The target was the CRISPR-associated exonuclease Cas4.

Target sequence: MIGFGDMITRHLAREKRTKDVGRYYPSEIGGCLRKVWFSYRFPKDVDPEVIKIFHLGNMIHDFVAEVMKSEKNPEVTLVGEEVPFTIEDGDFTISGRIDDIVMLEGEDEKILVEVKSTKMTDILDGPKDEHVMQLQLYMYAMKIFRGIVLYIEKNTLKTKEFEVKYDQNSVNEVMKRFRALHANLKAETVPPAEAKENPDKRWMCKYCDYLEECQRAEIDGN

Starting minibinder sequence: SIIEGFTEEDDEVLKELLEMLLADDYYSEEFKAFYKRLSKYEGFKSMFQYIDDYKLKLISKIF

Folding the sequences together gives this model.
């Protein structure tokens, strides 16, 4: 018995990533701000099985970039992949990597592509809100105002894509969320129970890693 | 109940639906029927909009 499972786990293993107040990421802001606040104050190790899920996502991203580079697809040019960006706002930063930047034949305008793996595309009637928020930030950071959220199924490679129009109001709201997160982290004050107070997001509380901490904060009057 | 307003039967249907998702059995008529049944609840639609492999693993542990 060679134990390939243990080999994969060891290969993907890495040191616990620290979270620095003042250095934020687009993927953190779409859910519950209180949960994100706790994740900076009381960081927890990432489940090894979750690391495998993230790795599979990265493999899909690599495949999509491969497709866009293919000589069989001359109508598209891959201008950049995994493109870093930084947004500075006062004494904090928002940073990340943009999946793909492309150009279509005969057009001068660049297009940002956010690639998301999913289990099923047929039931999607629009892009998911958290993915739109991420793409809006990327468009703002890069001054590229066309974007696509590309959904791709890991087991079939079926796709569904949605064009996203740049919306300054959306960017302003996302930036307000980061400023609120940062202000509460600096002041060491627990932000409002955003998910608990929203019936449409309350289900997130049932699997929240910080359920006990959140309940304790409610007892303390927060 | 994980979703506000769910009956005990709705909870069982959700458990079955999540097991089908874990097994990549989401093209079956049974999956479609369960999805349609639960889609009348806004909380379920919200959860399903955010569900991915990572969240699915976390949610399935509740059952």
């Amino acid at each position: 018995m060679i134990g390939f499972g243990d080999m994969i786990t060891r290969h993907l293993a890495r040191e616990k990533r620290t979270k620095d107040v003042g250095r934020y990421y687009p993927s953190e802001i779409g859910g519950c701000l209180r949960k994100v606040w706790f994740s900076y104050r009381f960081p927890k190790d990432v489940d090894p099985e979750v690391i495998k899920i993230f790795h599979l996502g990265n493999m899909i991203h690599d495949f999509v970039a491969e497709v866009m580079k293919s000589e069989k697809n001359p109508e598209v040019t891959l201008v950049g992949e995994e493109v870093p960006f930084t947004i500075e706002d006062g004494d904090f930063t928002i940073s990340g990597r943009i999946d793909d930047i492309v150009m279509l034949e005969g057009e001068d305008e660049k297009i940002l592509v956010e690639v998301k793996s999913t289990k099923m595309t047929d039931i999607l009637d629009g892009p998911k809100d958290e993915h739109v928020m991420q793409l809006q930030l990327y468009m703002y950071a890069m001054k590229i105002f066309r974007g696509i959220v590309l959904y791709i199924e890991k087991n079939t490679l079926k796709t569904k894509e949605f064009e996203v129009k740049y919306d300054q109001n959306s960017v302003n709201e996302v930036m307000k969320r980061f400023r609120a997160l940062h202000a509460n982290l600096k002041a060491e004050t627990v932000p409002p129970a955003e998910a608990k107070e929203n019936p449409d997001k309350r289900w997130m509380c049932k699997y929240c890693d910080y359920l006990e901490e959140c309940q304790r904060a409610e007892i303390d009057g927060n | 109940s994980i979703i506000e307003g769910f009956t005990e039967e709705d909870d069982e249907v959700l458990k079955e639906l999540l097991e089908m998702l874990l097994a990549d059995d989401y093209y079956s008529e049974e999956f479609k029927a369960f999805y349609k049944r639960l889609s009348k609840y806004e909380g379920f639609k919200s959860m399903f909009q955010y569900i991915d492999d990572y969240k699915l693993k976390l949610i399935s542990k509740i059952f």

All structures and binding effects described here were computed rather than measured.

In round 1, with K57Y in place, the binder was predicted to outperform the starting design. On binder helix 4, Lys57 had rested against target Glu49. Tyr57 kept that contact, hydrogen-bonded to target Asp47 and packed against Asp47, Val50 and Ile53. A ring with a hydroxyl probably suited this partly greasy, partly acidic patch. The variant became the incumbent.

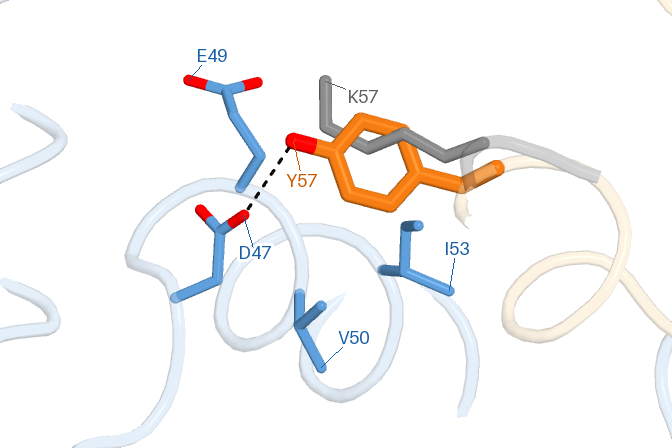
K57Y beside target Asp47, Glu49, Val50 and Ile53, with the old side chain gray, the new one orange and target residues blue. Only one of the repeated predictions is pictured each time, with dashes for its possible hydrogen bonds; only those that persist from model to model count as bonds in the text.

In round 2, the L21D variant was a worse predicted binder than the incumbent. Leu21, on binder helix 1, had packed against target Lys119 and Met120. The variant could not be placed reliably, but a short, charged aspartate would be a poor partner for methionine.

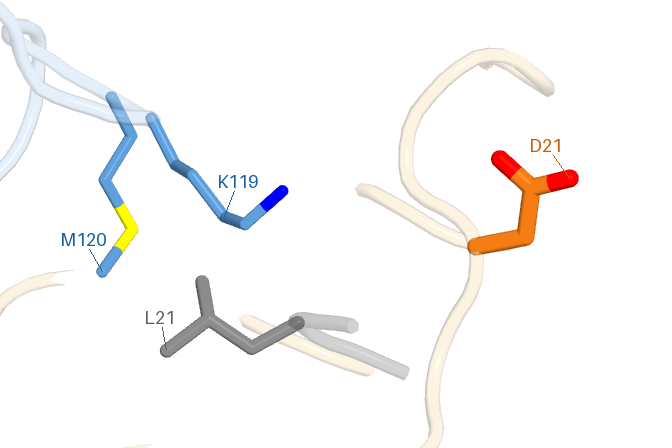
L21D, overlaid on the incumbent's pose, near target Lys119 and Met120.

In round 3, Y35F with E42S was modelled to weaken the interface greatly, leaving no dependable pose. Binder Tyr35, on helix 2, had packed against target Ile123, while Glu42, on helix 3, had no steady partner. Phenylalanine keeps the ring, so the lost hydroxyl may have mattered, although the changes were not separated.

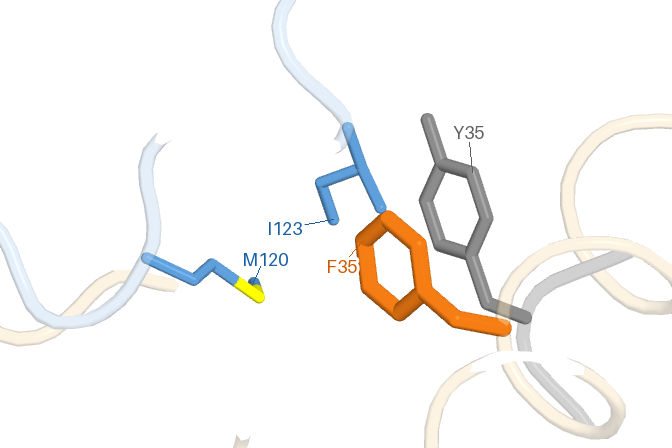
Y35F, overlaid on the incumbent's pose, near target Met120 and Ile123.

With S46T in round 4, the binder was predicted to underperform the incumbent. Ser46, on binder helix 3, had hydrogen-bonded to the backbone of target Asp200. Threonine's extra methyl might have disturbed that geometry, but the pose was too uncertain to tell.

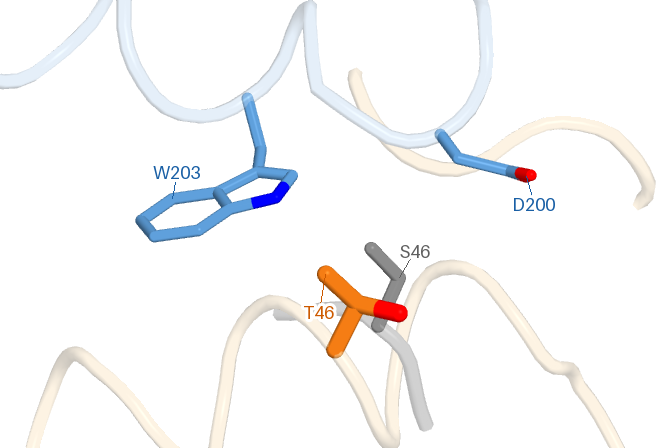
S46T near target Asp200 and Trp203.

The round 5 variant, D24F with Q49L, was a worse predicted binder and had no settled pose. Binder loop residue Asp24 had formed a salt bridge with target Lys119, which phenylalanine cannot make. Gln49, on helix 3, had only grazed target Lys128 and Asp129. Either loss of polarity could have contributed.

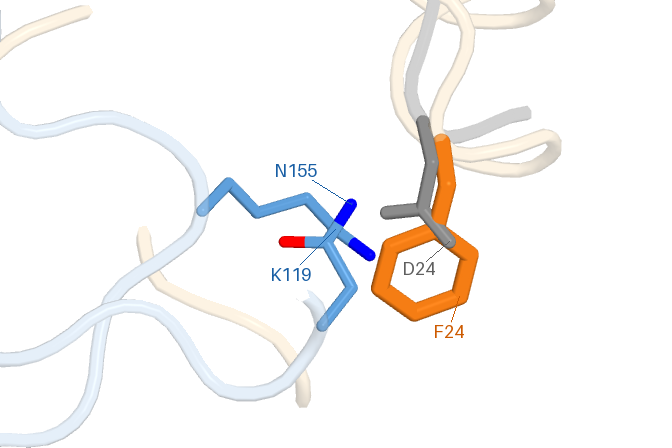
D24F near target Lys119 and Asn155.

In round 6, Y35Q with G43A sharply weakened the modelled interface, and the binder's placement became uncertain. Glutamine removed the ring that had met target Ile123, a plausible cost. Binder Gly43, on helix 3, had no steady contact, though an added methyl could also have interfered.

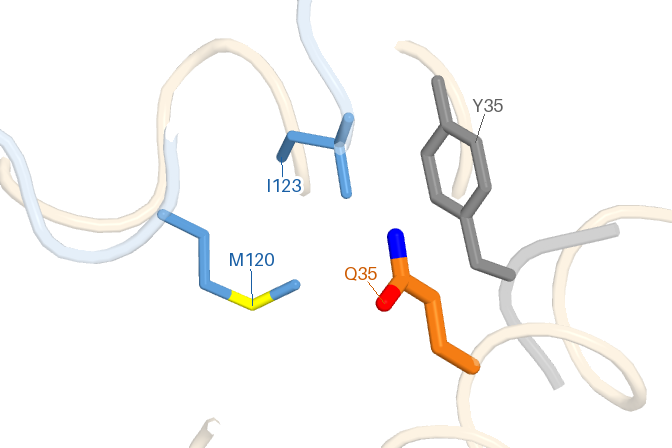
Y35Q near target Met120 and Ile123.

Carrying D24E and Y35L in round 7, the binder was predicted to fall far short of the incumbent. Glutamate preserved the charge facing target Lys119, and leucine offered a hydrophobic partner for target Ile123, yet no reliable pose emerged. Side-chain length and shape may have mattered at either position.

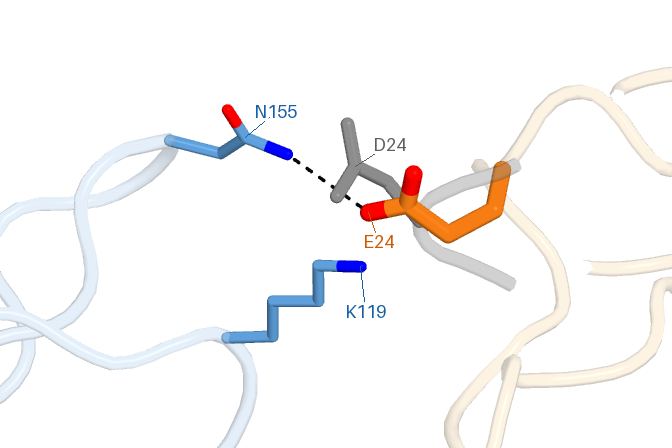
D24E near target Lys119 and Asn155.

In round 8, the variant combining F48N and Y57F was a much worse predicted binder, without a trustworthy pose. Asparagine replaced a ring on binder helix 3 that had packed against target Met120 and Ile123, while Phe57 lacked the hydroxyl to bond with target Asp47. Their separate costs were unknown.

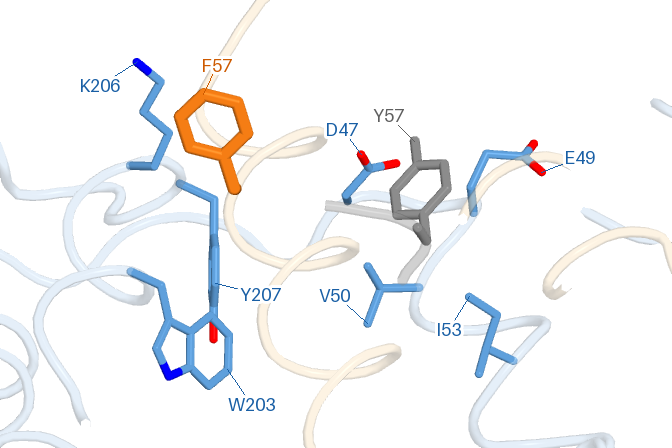
Y57F, overlaid on the incumbent's pose, with target Asp47, Glu49, Val50, Ile53, Trp203, Lys206 and Tyr207.

In round 9, E42K left the modelled interface about as strong as before. Binder Glu42 had no steady partner, and Lys42 merely brushed target Asp200, apparently too loosely for the opposite charges to help. The incumbent was retained.

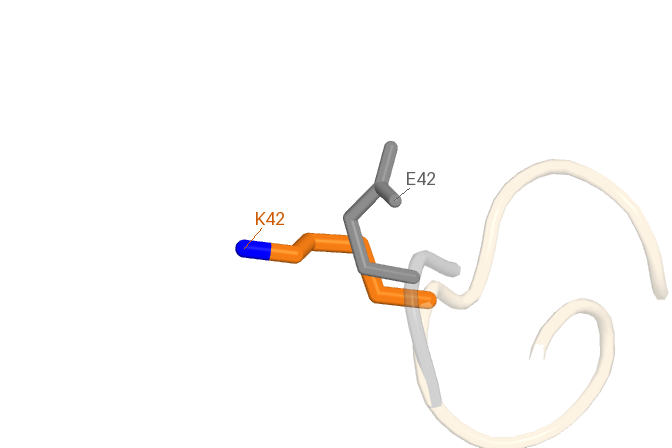
E42K, with no target residue close enough to be drawn.

With Y35S and Y54F in round 10, the binder was predicted to underperform the incumbent badly and could not be confidently positioned. Serine was probably too small to reach target Ile123. Binder Tyr54, on helix 4, had packed against target Val50 and Phe54, and its replacement lost only the hydroxyl. The repeated setbacks suggested a need for Tyr35, although it was never changed alone.

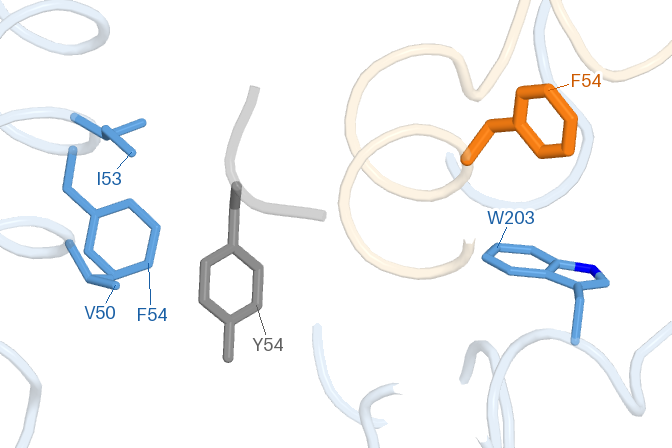
Y54F, overlaid on the incumbent's pose, near target Val50, Ile53, Phe54 and Trp203.

The round 11 variant, with S46D, F48V and K55G, was predicted to bind about as well as the incumbent. Binder Asp46 traded the bond to the target's Asp200 backbone for a salt bridge with Lys201 and a hydrogen bond to Trp203. Val48 gave up packing on target Met120 and only skimmed Ile123 and Lys128, while Gly55, on helix 4, lost a salt bridge with target Glu130. Gains and losses may have cancelled, and the changes were not kept.

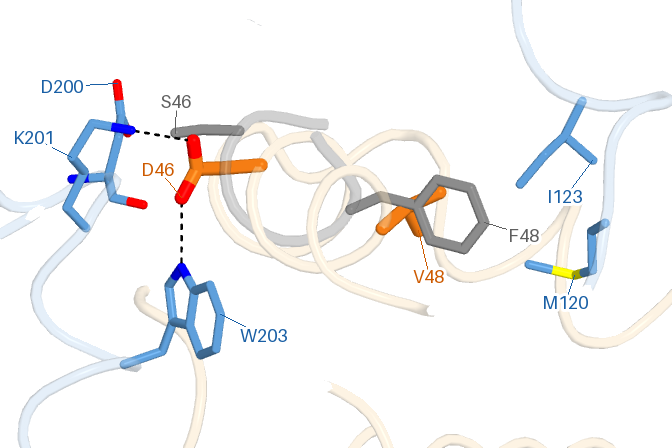
S46D and F48V with target Met120, Ile123, Asp200, Lys201 and Trp203.

In round 12, Y26I with F48V was modelled to weaken the interface severely, leaving the pose unresolved. Binder loop residue Tyr26 had packed against target Lys119 and Met120 and hydrogen-bonded to Asn155 and the Lys119 backbone. Isoleucine offers neither ring nor hydroxyl. Since Val48 had been tolerated in round 11, albeit alongside other changes, losing Tyr26 was the likelier cause.

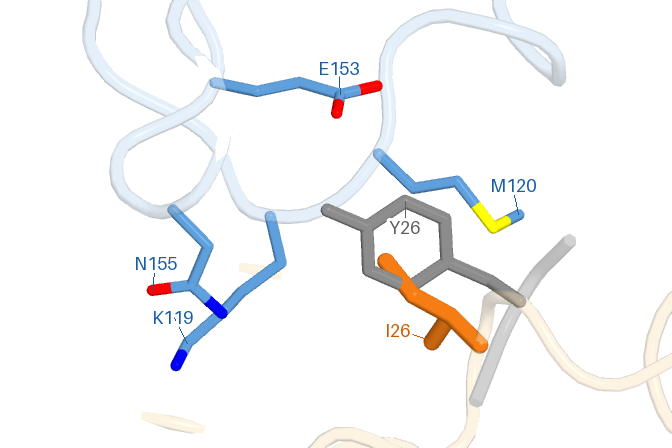
Y26I near target Lys119, Met120, Glu153 and Asn155.

With F48V, I51F and K55G in round 13, the binder was predicted to outperform the incumbent by a wide margin. Ile51, in the loop before binder helix 4, had made a backbone hydrogen bond to target Lys128. Phe51 instead bonded backbone to backbone with target Lys119 and packed against Met120. Val48 and Gly55 had no steady contacts. The new ring may have taken over from Phe48, with the smaller valine making room, but no change was isolated. All three were carried forward.

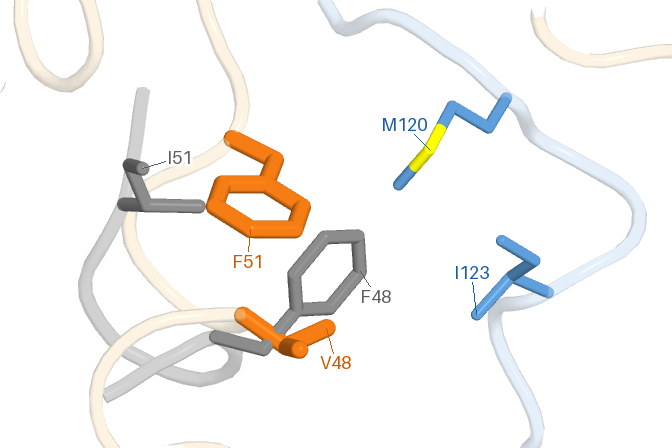
I51F and F48V near target Met120 and Ile123.

In round 14, the variant with L18I and E42S was a better predicted binder and became the incumbent. Binder Glu42 had by then come to lie near the like-charged target Asp200, and Ser42 replaced that probable repulsion with a hydrogen bond. Position 18, on helix 1, had no steady target contact before or after, though an indirect effect remained possible.

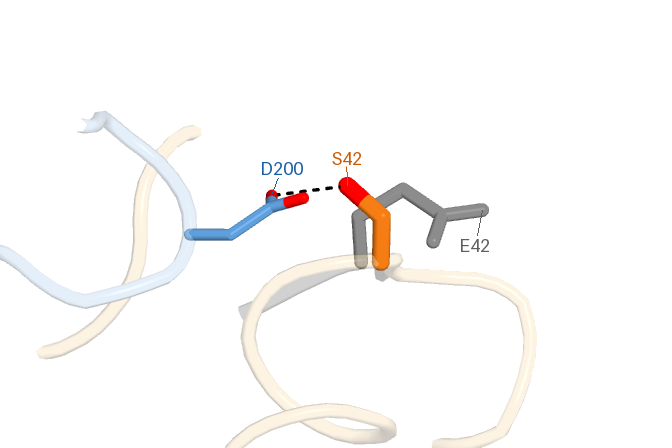
E42S near target Asp200.

In round 15, S46Y, F51A and D53P together greatly weakened the modelled interface. Binder Tyr46 packed against target Asp200, Lys201 and Trp203 but lost serine's hydrogen bond to the Asp200 backbone. Ala51 lost the Met120 packing and the backbone bonds to target Thr118 and Lys119. On binder helix 4, Pro53 lay against target Ser117, Thr118 and Lys154 but lacked aspartate's salt bridges to Lys119 and Lys154. The new packing apparently could not offset these losses.

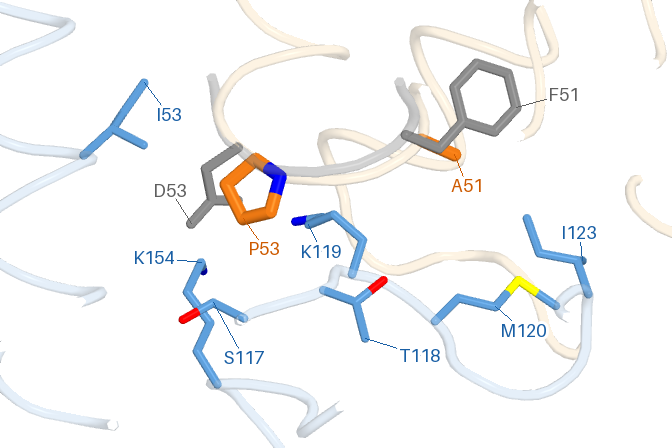
D53P and F51A with target Ile53, Ser117, Thr118, Lys119, Met120, Ile123 and Lys154.

With L17I and Y57K in round 16, the binder was predicted to underperform the incumbent. Position 17, on binder helix 1, had no steady target contact in either form. Lys57 formed a salt bridge with target Asp47 and packed against Glu49, Val50 and Ile53. Together with round 1, this suggested that tyrosine fitted the patch better than a flexible, complementary charge.

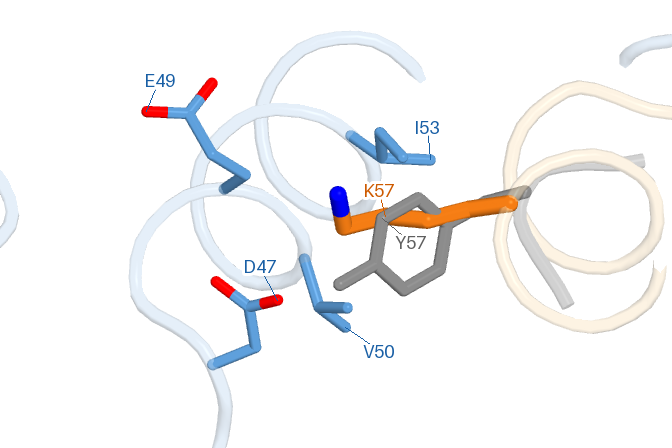
Y57K near target Asp47, Glu49, Val50 and Ile53.

The best design was that of round 14, carrying L18I, E42S, F48V, I51F, K55G and K57Y. It had a confidently modelled interface and was predicted to bind far better than the starting design.

Final sequence: SIIEGFTEEDDEVLKELIEMLLADDYYSEEFKAFYKRLSKYSGFKSMVQYFDDYGLYLISKIF

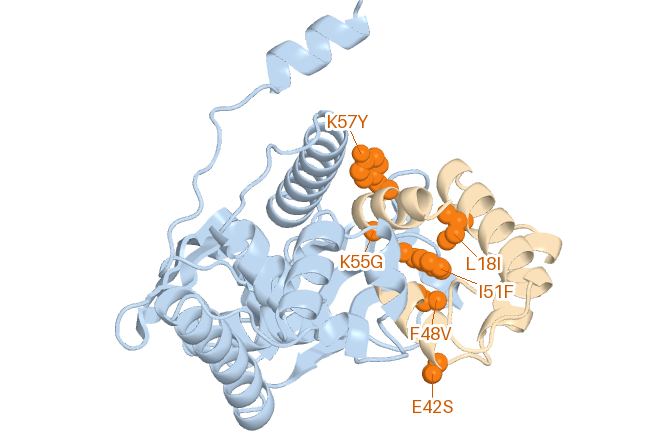
The final complex, with the target pale blue, the binder pale orange and side chains differing from the start shown as orange spheres.

Overall, the predictions favored hydrophobic and aromatic cover for target Met120 and Ile123, supplied by binder Leu21, Tyr26, Phe31, Tyr35 and Phe51, with acidic Asp24 and Asp53 pairing with nearby target lysines. They favored tyrosine at binder position 57, beside target Asp47, Val50 and Ile53, and small hydroxyl side chains at 42 and 46, facing target Asp200. Binder Ile3, Met47, Tyr50, Leu58, Ile59 and Ile62 covered the target helix bearing Trp203 and Tyr207, but were never varied. Binder Phe48 and Lys55 appeared dispensable in suitable combinations. The predictions disfavored aspartate at 21, threonine at 46 and lysine at 57 and, on evidence from combined changes only, replacing Asp24, Tyr26, Tyr35, Phe51 or Asp53.